Engineer: The target is a short-chain dehydrogenase from Bacteroidota: MKTIFYITGGSRGIGKALVESALKTNNYFVYGISREQSVEHERYKHVALDLSNTNTLNELELPFDAEANKVVLINNAGMLGKVSPFGRQDNESIIKTHTINAIAPAVLSNWIIKKYSDTATQIVILNVSSGAARYPVAGWGNYCSSKASVDMLSKVIALENSNGKVKVFAVAPGIVDTQMQTEIRQASPSDFSDLQRFKDYKKNGQLSDAQEVAENLMRIVNHPEKHQDTLLDVRKL

The starting design is a 74-residue minibinder: MKDPKEILKRLVDAYENGDDEAYLHWLGEANLHLLSEEQQERVRKAESEDEYVEVIEEVLGELLDDPDFRKRLQ

In silico complex, binder last:
Amino acid sequence: MKTIFYITGGSRGIGKALVESALKTNNYFVYGISREQSVEHERYKHVALDLSNTNTLNELELPFDAEANKVVLINNAGMLGKVSPFGRQDNESIIKTHTINAIAPAVLSNWIIKKYSDTATQIVILNVSSGAARYPVAGWGNYCSSKASVDMLSKVIALENSNGKVKVFAVAPGIVDTQMQTEIRQASPSDFSDLQRFKDYKKNGQLSDAQEVAENLMRIVNHPEKHQDTLLDVRKL
Amino acid sequence: MKDPKEILKRLVDAYENGDDEAYLHWLGEANLHLLSEEQQERVRKAESEDEYVEVIEEVLGELLDDPDFRKRLQ
């Protein structure tokens, strides 16, 4: 039984960790959608696309595999965009951020559902979202609004597919290391005890977070029936 | 005109509670109200949420070691 992954932003960070994690399973095949290839594997194929280009998205075609039993789309590609208050924004950054973070996931989701609804027994769409989709961050208007758009899109697609053949999740992957924060306490008689705790938490945050995030996301897509809610937060699972 | 002590308290509380939404919110407030223009420029170069968080946490760590900033906390 063949499972096909389409992973955007797979050349670095969480996306690369997702690709590598998926390739640990022998019947998993990966199309990595990105501008640059950073993974070489016999079950991996690179799809060179610029997800900020609206003409490319309007004419989107991806490799299709009629033998796929399960199809997983992970919309991980994203950009923060220009960090600035509105009034001081750049129109090019506004457009590019919404295209990559919101329009591309919508177009890719539409293509996957259209192409695989009659051939695959299961379709899973996981949109990498953020806490910023759900509570505002000053200077992040482009990012916050584009991620909120993905959250709403995920809820709509889930509503349209209540029979469970298409499962959609928008997942806030967490920004704080939950496993490493608990063990290091420094007894400090300082008036700045909150400051010392903040510095201690920063010291313990490391690159292993990308692999941990990827493992949590893979657990969701491998067992979509275990999750009833469309909007998920890894820190609350 | 946000109080630096309040922003730092909110950051720590959000982190300890695992409240990522509040944590990002208060990092944005720290960037807006606590950082110098030079420090904000370093943060503006971030290209992802994770990079933004890493850079601003580094800058805040440096700010918390700055004696001039510590006087503002009194």
């Amino acid at each position: 039984m063949k499972t096909i992954f389409y992973i955007t932003g797979g050349s670095r960070g969480i996306g690369k960790a997702l690709v590598e994690s998926a390739l640990k399973t022998n019947n998993y095949f990966v199309y990595g959608i990105s501008r640059e290839q950073s993974v070489e594997h016999e079950r991996y194929k690179h799809v060179a696309l610029d997800l900020s280009n609206t003409n490319t998205l309007n004419e989107l075609e991806l490799p299709f595999d009629a033998e796929a039993n399960k199809v997983v789309l992970i919309n991980n590609a994203g950009m923060l965009g220009k960090v600035s208050p509105f009034g001081r924004q750049d129109n090019e950054s506004i457009i590019k951020t919404h295209t990559i973070n919101a329009i591309a996931p919508a177009v890719l989701s539409n293509w996957i559902i259209k192409k695989y609804s009659d051939t695959a027994t299961q379709i899973v769409i996981l949109n990498v979202s953020s806490g910023a989709a759900r509570y505002p961050v000053a200077g992040w208007g482009n990012y916050c609004s584009s991620k909120a758009s993905v959250d709403m899109l995920s809820k709509v697609i889930a509503l349209e597919n209540s029979n469970g053949k298409v499962k959609v999740f928008a997942v806030a992957p967490g920004i704080v290391d939950t496993q490493m924060q608990t063990e290091i306490r420094q007894a400090s008689p300082s008036d700045f005890s909150d400051l010392q705790r903040f510095k201690d938490y920063k010291k313990n945050g490391q690159l292993s977070d990308a692999q941990e995030v990827a493992e949590n996301l893979m657990r969701i897509v491998n067992h979509p029936e275990k999750h009833q809610d469309t909007l998920l937060d890894v820190r609350k699972l | 005109m946000k109080d630096p002590k309040e922003i730092l308290k909110r950051l720590v509380d959000a982190y300890e509670n695992g409240d990522d939404e509040a944590y990002l919110h208060w990092l944005g407030e720290a960037n807006l109200h606590l950082l110098s223009e030079e420090q904000q420029e370093r943060v503006r170069k971030a290209e992802s949420e994770d990079e933004y968080v890493e850079v601003i946490e580094e800058v805040l760590g440096e700010l918390l070691d700055d004696p001039d900033f510590r006087k503002r906390l009194q």

Where does it sit?

Analyst: Binder helix 2 lies against target G131, Y135 and I175, helix 1 reaches target D194 through Y201, and helix 4 runs from target L80 and W140 to L195 and K199. All structures and binding changes here are computed, with no measurement to confirm them.

Engineer: Take D20T with L60F. Binder D20 hydrogen-bonds to the target's I175 backbone and salt-bridges its R235, while L60 rests on its F198. Beneficial, detrimental or neutral?

Analyst: Detrimental, by prediction, and no reliable pose emerges. Threonine cannot keep the salt bridge and phenylalanine may crowd F198, so either could be responsible.

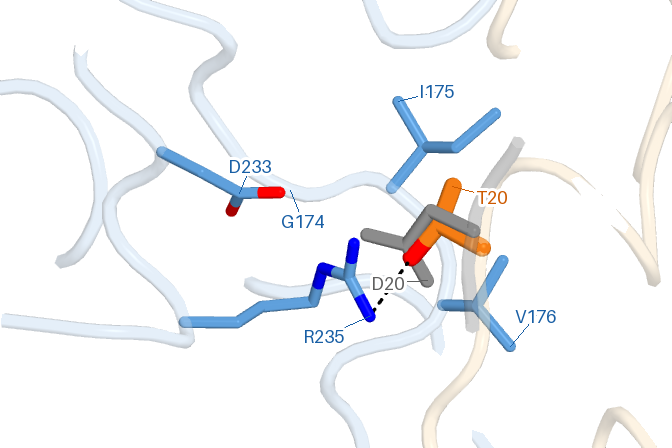
D20T near target I175, D233 and R235, with the old side chain gray, the new one orange and target residues blue. Each close-up shows one of several predicted models, with close polar atoms joined by dashes; only those that persist from model to model count as bonds in the text.

Engineer: Is V12L with E49R likely to hurt? V12 touches target D194, R197 and F198, and E49 hydrogen-bonds to target S130 and Y143.

Analyst: Yes, it likely hurts badly, leaving the placement uncertain. Arginine is a poor substitute for a hydrogen-bond acceptor, though the larger leucine may contribute too.

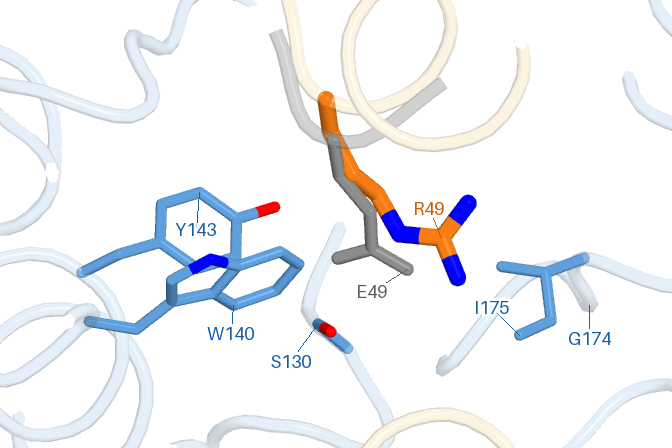
E49R laid onto the earlier pose, near target S130, W140 and Y143.

Engineer: E21 lies against target G131, R134 and Y135, and L24 against target G131, A132, W140 and I175. With E21M and L24M, does predicted binding go down?

Analyst: Yes, predicted binding drops, with no dependable pose. Flexible methionine may fill the leucine's niche less well, but the two effects cannot be separated.

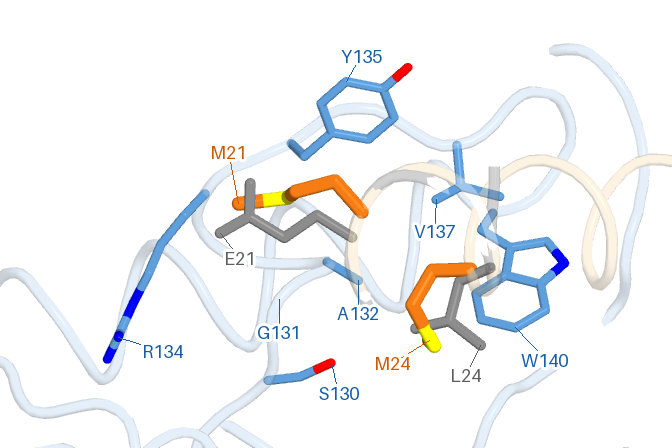
E21M and L24M near target G131, A132, R134 and W140.

Engineer: R44 grazes target V83, and E54 has no stable contact. Would R44S with E54S be expected to raise or lower binding?

Analyst: Raise it, most likely, so this becomes the working design. S44 still only grazes V83 and S54 makes no lasting contact, which leaves the predicted gain unexplained.

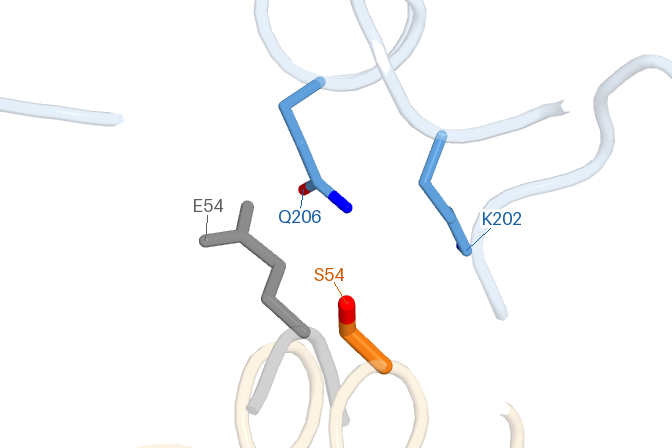
E54S near target K202 and Q206.

Engineer: Predict how S44I with D65G shifts affinity. S44 brushes target V83, and D65 salt-bridges target K199.

Analyst: Downward; predicted affinity drops sharply, and the model finds no convincing pose. Glycine gives up the charge pair and may loosen helix 4, although isoleucine could share the blame.

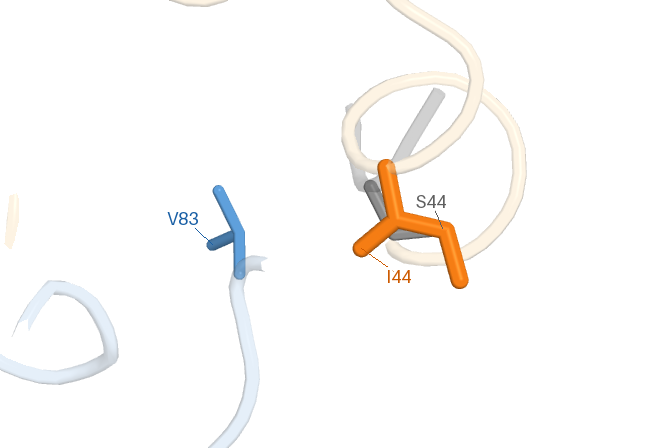
S44I laid onto the earlier pose, beside target V83.

Engineer: H25 rests on target Y135 and hydrogen-bonds to the target's P136 backbone. E57 now touches target M180 and salt-bridges target K202. Should I expect H25E with E57Q to leave binding intact or change it?

Analyst: Change it for the worse, as modelled. E25 loses steady contact, and Q57 only skims target F198 and K202. Losing the histidine's contacts or the salt bridge could account for that.

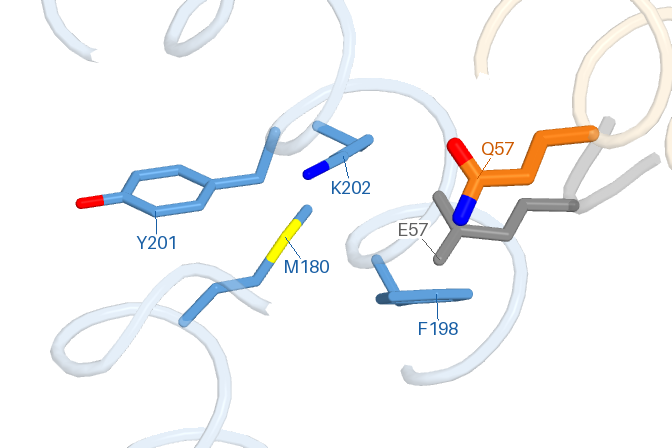
E57Q near target M180, F198 and K202.

Engineer: How would you label E49P with E57D? E49 bonds to target S130 and Y143, and E57 to target K202.

Analyst: Detrimental, in the prediction. The binder shifts, P49 lies against target L80, W140 and Y143 without hydrogen bonds, and the shorter D57 keeps only target M180. Packing apparently does not make up for the lost polar contacts.

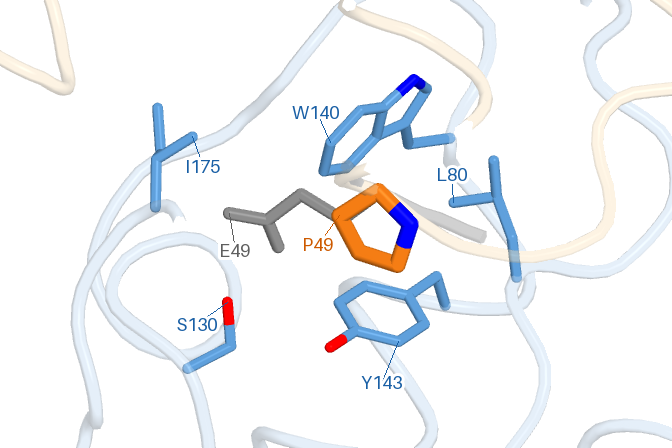
E49P near target L80, S130, W140 and Y143.

Engineer: E16 has no stable contact in the working design. Is E16R likely to hurt?

Analyst: Yes, it probably does. R16 hydrogen-bonds to the target's A187 backbone, but the pose moves and binder D20 loses its bond to target I175. That trade may be unfavorable.

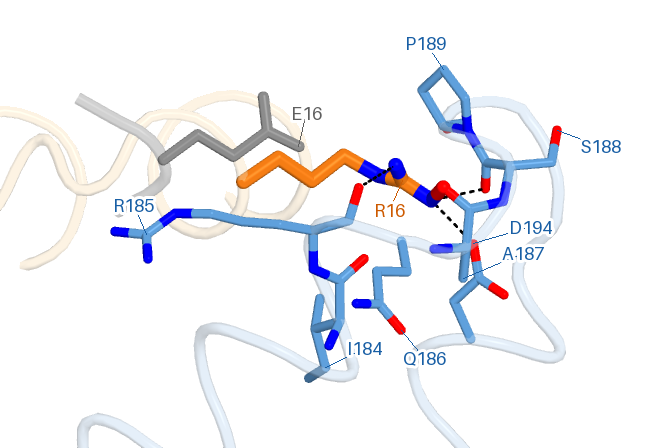
E16R near target I184, A187 and P189.

Engineer: E21 touches target G131 and R134, close to target D233. If I introduce E21S, does modelled binding go down?

Analyst: No, predicted binding goes up, and this becomes the working design. S21 nestles against G131 and hydrogen-bonds to its backbone. A small neutral side chain probably fits better there and avoids repelling D233.

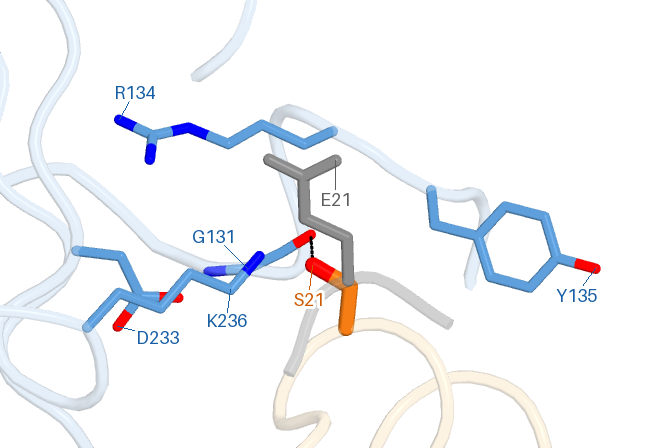
E21S near target G131, R134 and D233.

Engineer: E16 still lacks a steady partner, and E57 now just grazes target K202. Is E16R with E57I predicted to raise or lower binding?

Analyst: Raise it, most likely, and both are carried forward. R16 hydrogen-bonds to the backbone of target I184 and A187 and lies against I184 and P189. I57 meets target F198, a suitably nonpolar partner, and binder L8 gains target L195. Since E16R alone fared worse earlier, its value may depend on I57 or S21.

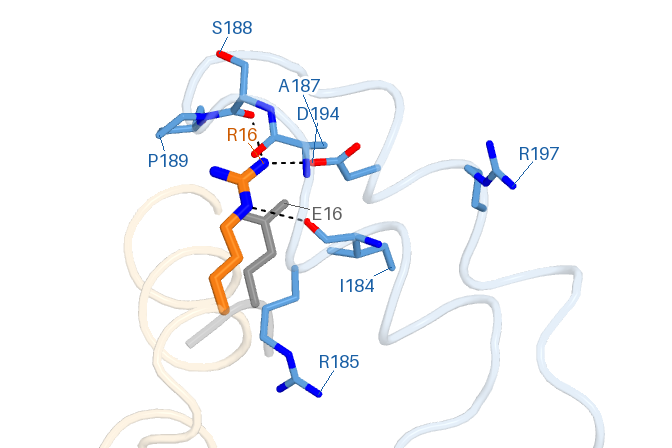
E16R near target I184, A187, P189 and D194.

Engineer: Which way does S21E with L35F shift predicted affinity? S21 bonds to target G131, while loop residue L35 has no regular contact.

Analyst: Downward; computed affinity falls a long way. F35 finds no partner, E21 moves to target Y135, and the shifted binder loses D20's bond to target I175. Glutamate again seems ill-suited beside G131, though F35 is not tested alone.

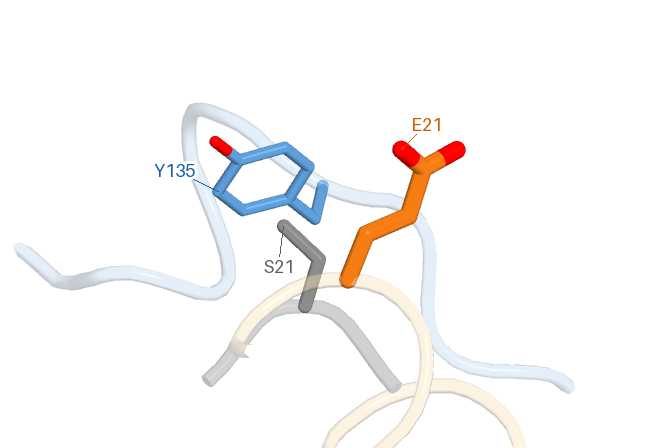
S21E beside target Y135, with the old binder laid onto the new pose.

Engineer: Y52 sits against target L80, V83 and W140. Should I expect Y52F to leave binding intact?

Analyst: Expect a change for the worse. F52 retains only W140. Tyrosine's hydroxyl shows no hydrogen bond to the target, so it may help by extending or positioning the ring.

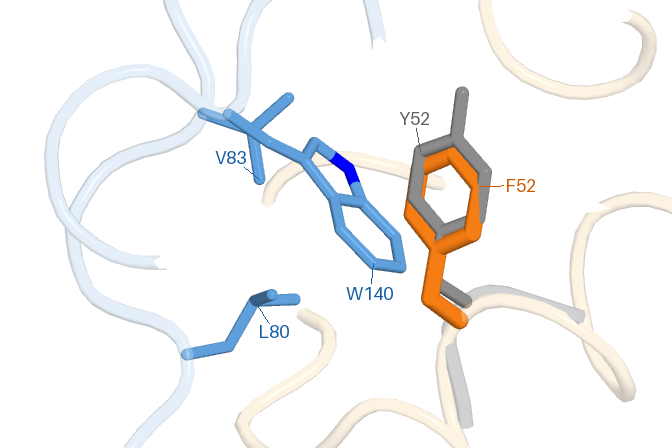
Y52F near target L80, V83 and W140.

Engineer: R16 bonds to the backbone of target I184 and A187, and L64 touches target L195. Is R16Y with L64F beneficial, detrimental or neutral?

Analyst: Detrimental, as computed. Y16 touches I184 but makes neither hydrogen bond. F64 keeps L195, while binder L8 loses it. The missing bonds or the added bulk could be the cause.

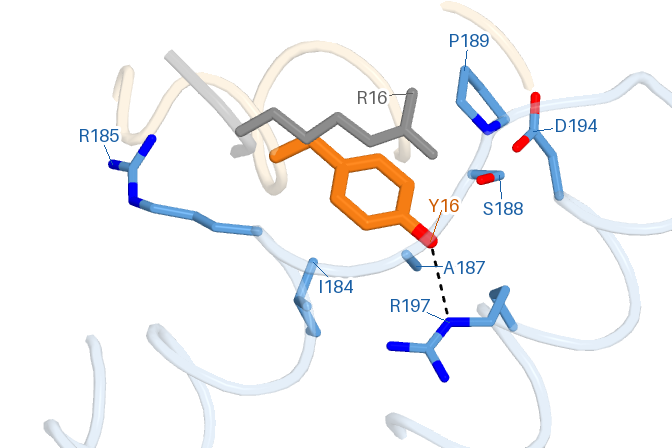
R16Y near target I184, A187 and P189.

Engineer: Is E47K with D50E likely to hurt? E47 makes a backbone-to-backbone hydrogen bond with target L80, and D50 has no steady contact.

Analyst: No, the interaction probably stays about the same, and the working design stands. K47 keeps the bond, presumably because it needs no particular side chain. E50 reaches target L207 without evident net benefit.

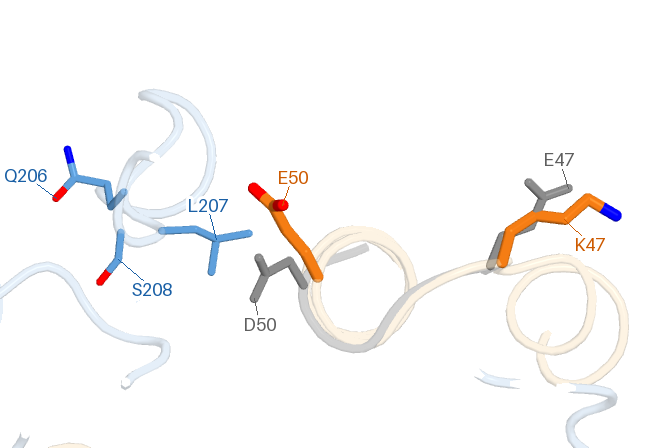
E47K and D50E, with target Q206, L207 and S208.

Engineer: S21 bonds to target G131, and Y52 covers target L80, V83 and W140. If I combine S21E and Y52F, does computed binding go down?

Analyst: Yes, predicted binding drops steeply. E21 trades G131 for target Y135, F52 loses V83, and binder R16 and D20 lose their bonds to target A187 and I175. The fall exceeds that of Y52F alone, suggesting glutamate adds its own cost.

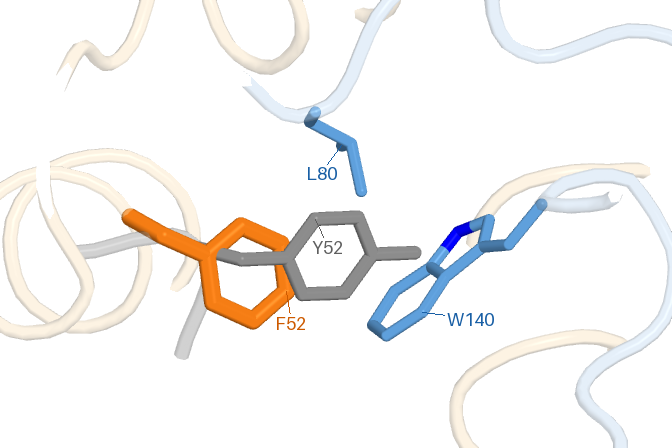
Y52F near target L80 and W140, with the old binder laid onto the new pose.

Engineer: Would A46G with Y52F be expected to raise or lower binding? A46 brushes target L80, and Y52 has the same partners as before.

Analyst: Lower it, most likely. G46 skims target R12, G78 and M79, while F52 lies against target M79, L80 and Y143, away from V83 and W140. Any flexibility from glycine apparently fails to compensate for losing tyrosine.

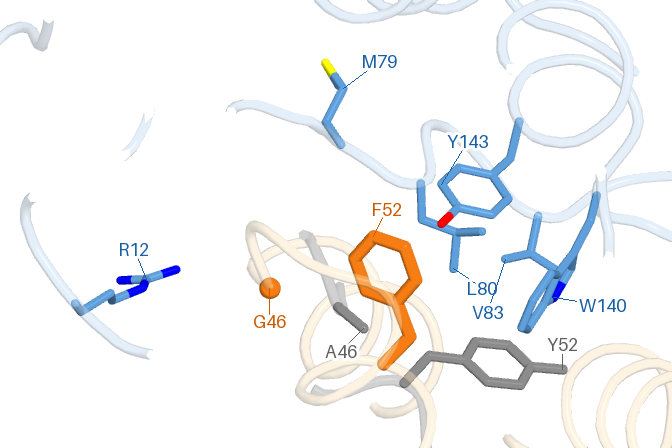
A46G and Y52F near target M79, L80, W140 and Y143.

Engineer: Which design comes out best overall?

Analyst: The one carrying E16R, E21S, R44S, E54S and E57I, predicted to bind far better than the start: MKDPKEILKRLVDAYRNGDDSAYLHWLGEANLHLLSEEQQERVSKAESEDEYVSVIIEVLGELLDDPDFRKRLQ

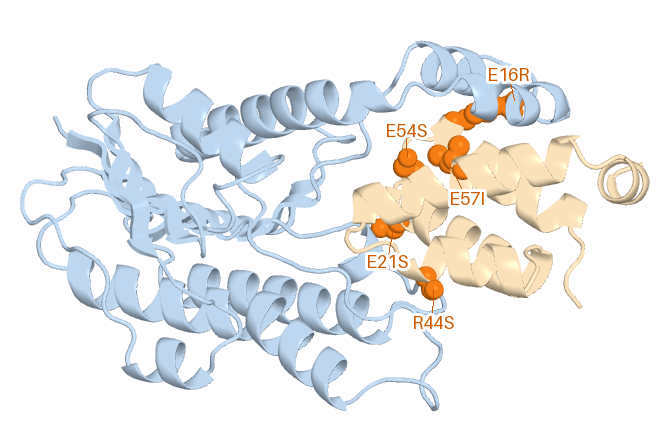
The final complex, with the target pale blue, the binder pale orange and side chains that differ from the start as orange spheres.

Engineer: So what does this target want from a binder?

Analyst: The clearest predicted preferences are a small, neutral hydrogen-bonding residue at binder position 21, against target G131, and tyrosine at 52, over target L80, V83 and W140. With S21 present, the predictions favor R16 reaching the target backbone at I184 and A187, together with nonpolar I57 on target F198. They also favor serines at 44 and 54, as a pair, for unclear reasons.

Evidence from paired replacements supports keeping binder D20 at target I175 and R235, E49 at target S130 and Y143, and D65 at target K199. It likewise supports L24 against target W140, H25 against target Y135, and aliphatic V12 and L64 against target L195. The predictions argue against glutamate at 21, phenylalanine at 52, and replacements that give up the hydrogen bonds at 20, 25 or 49.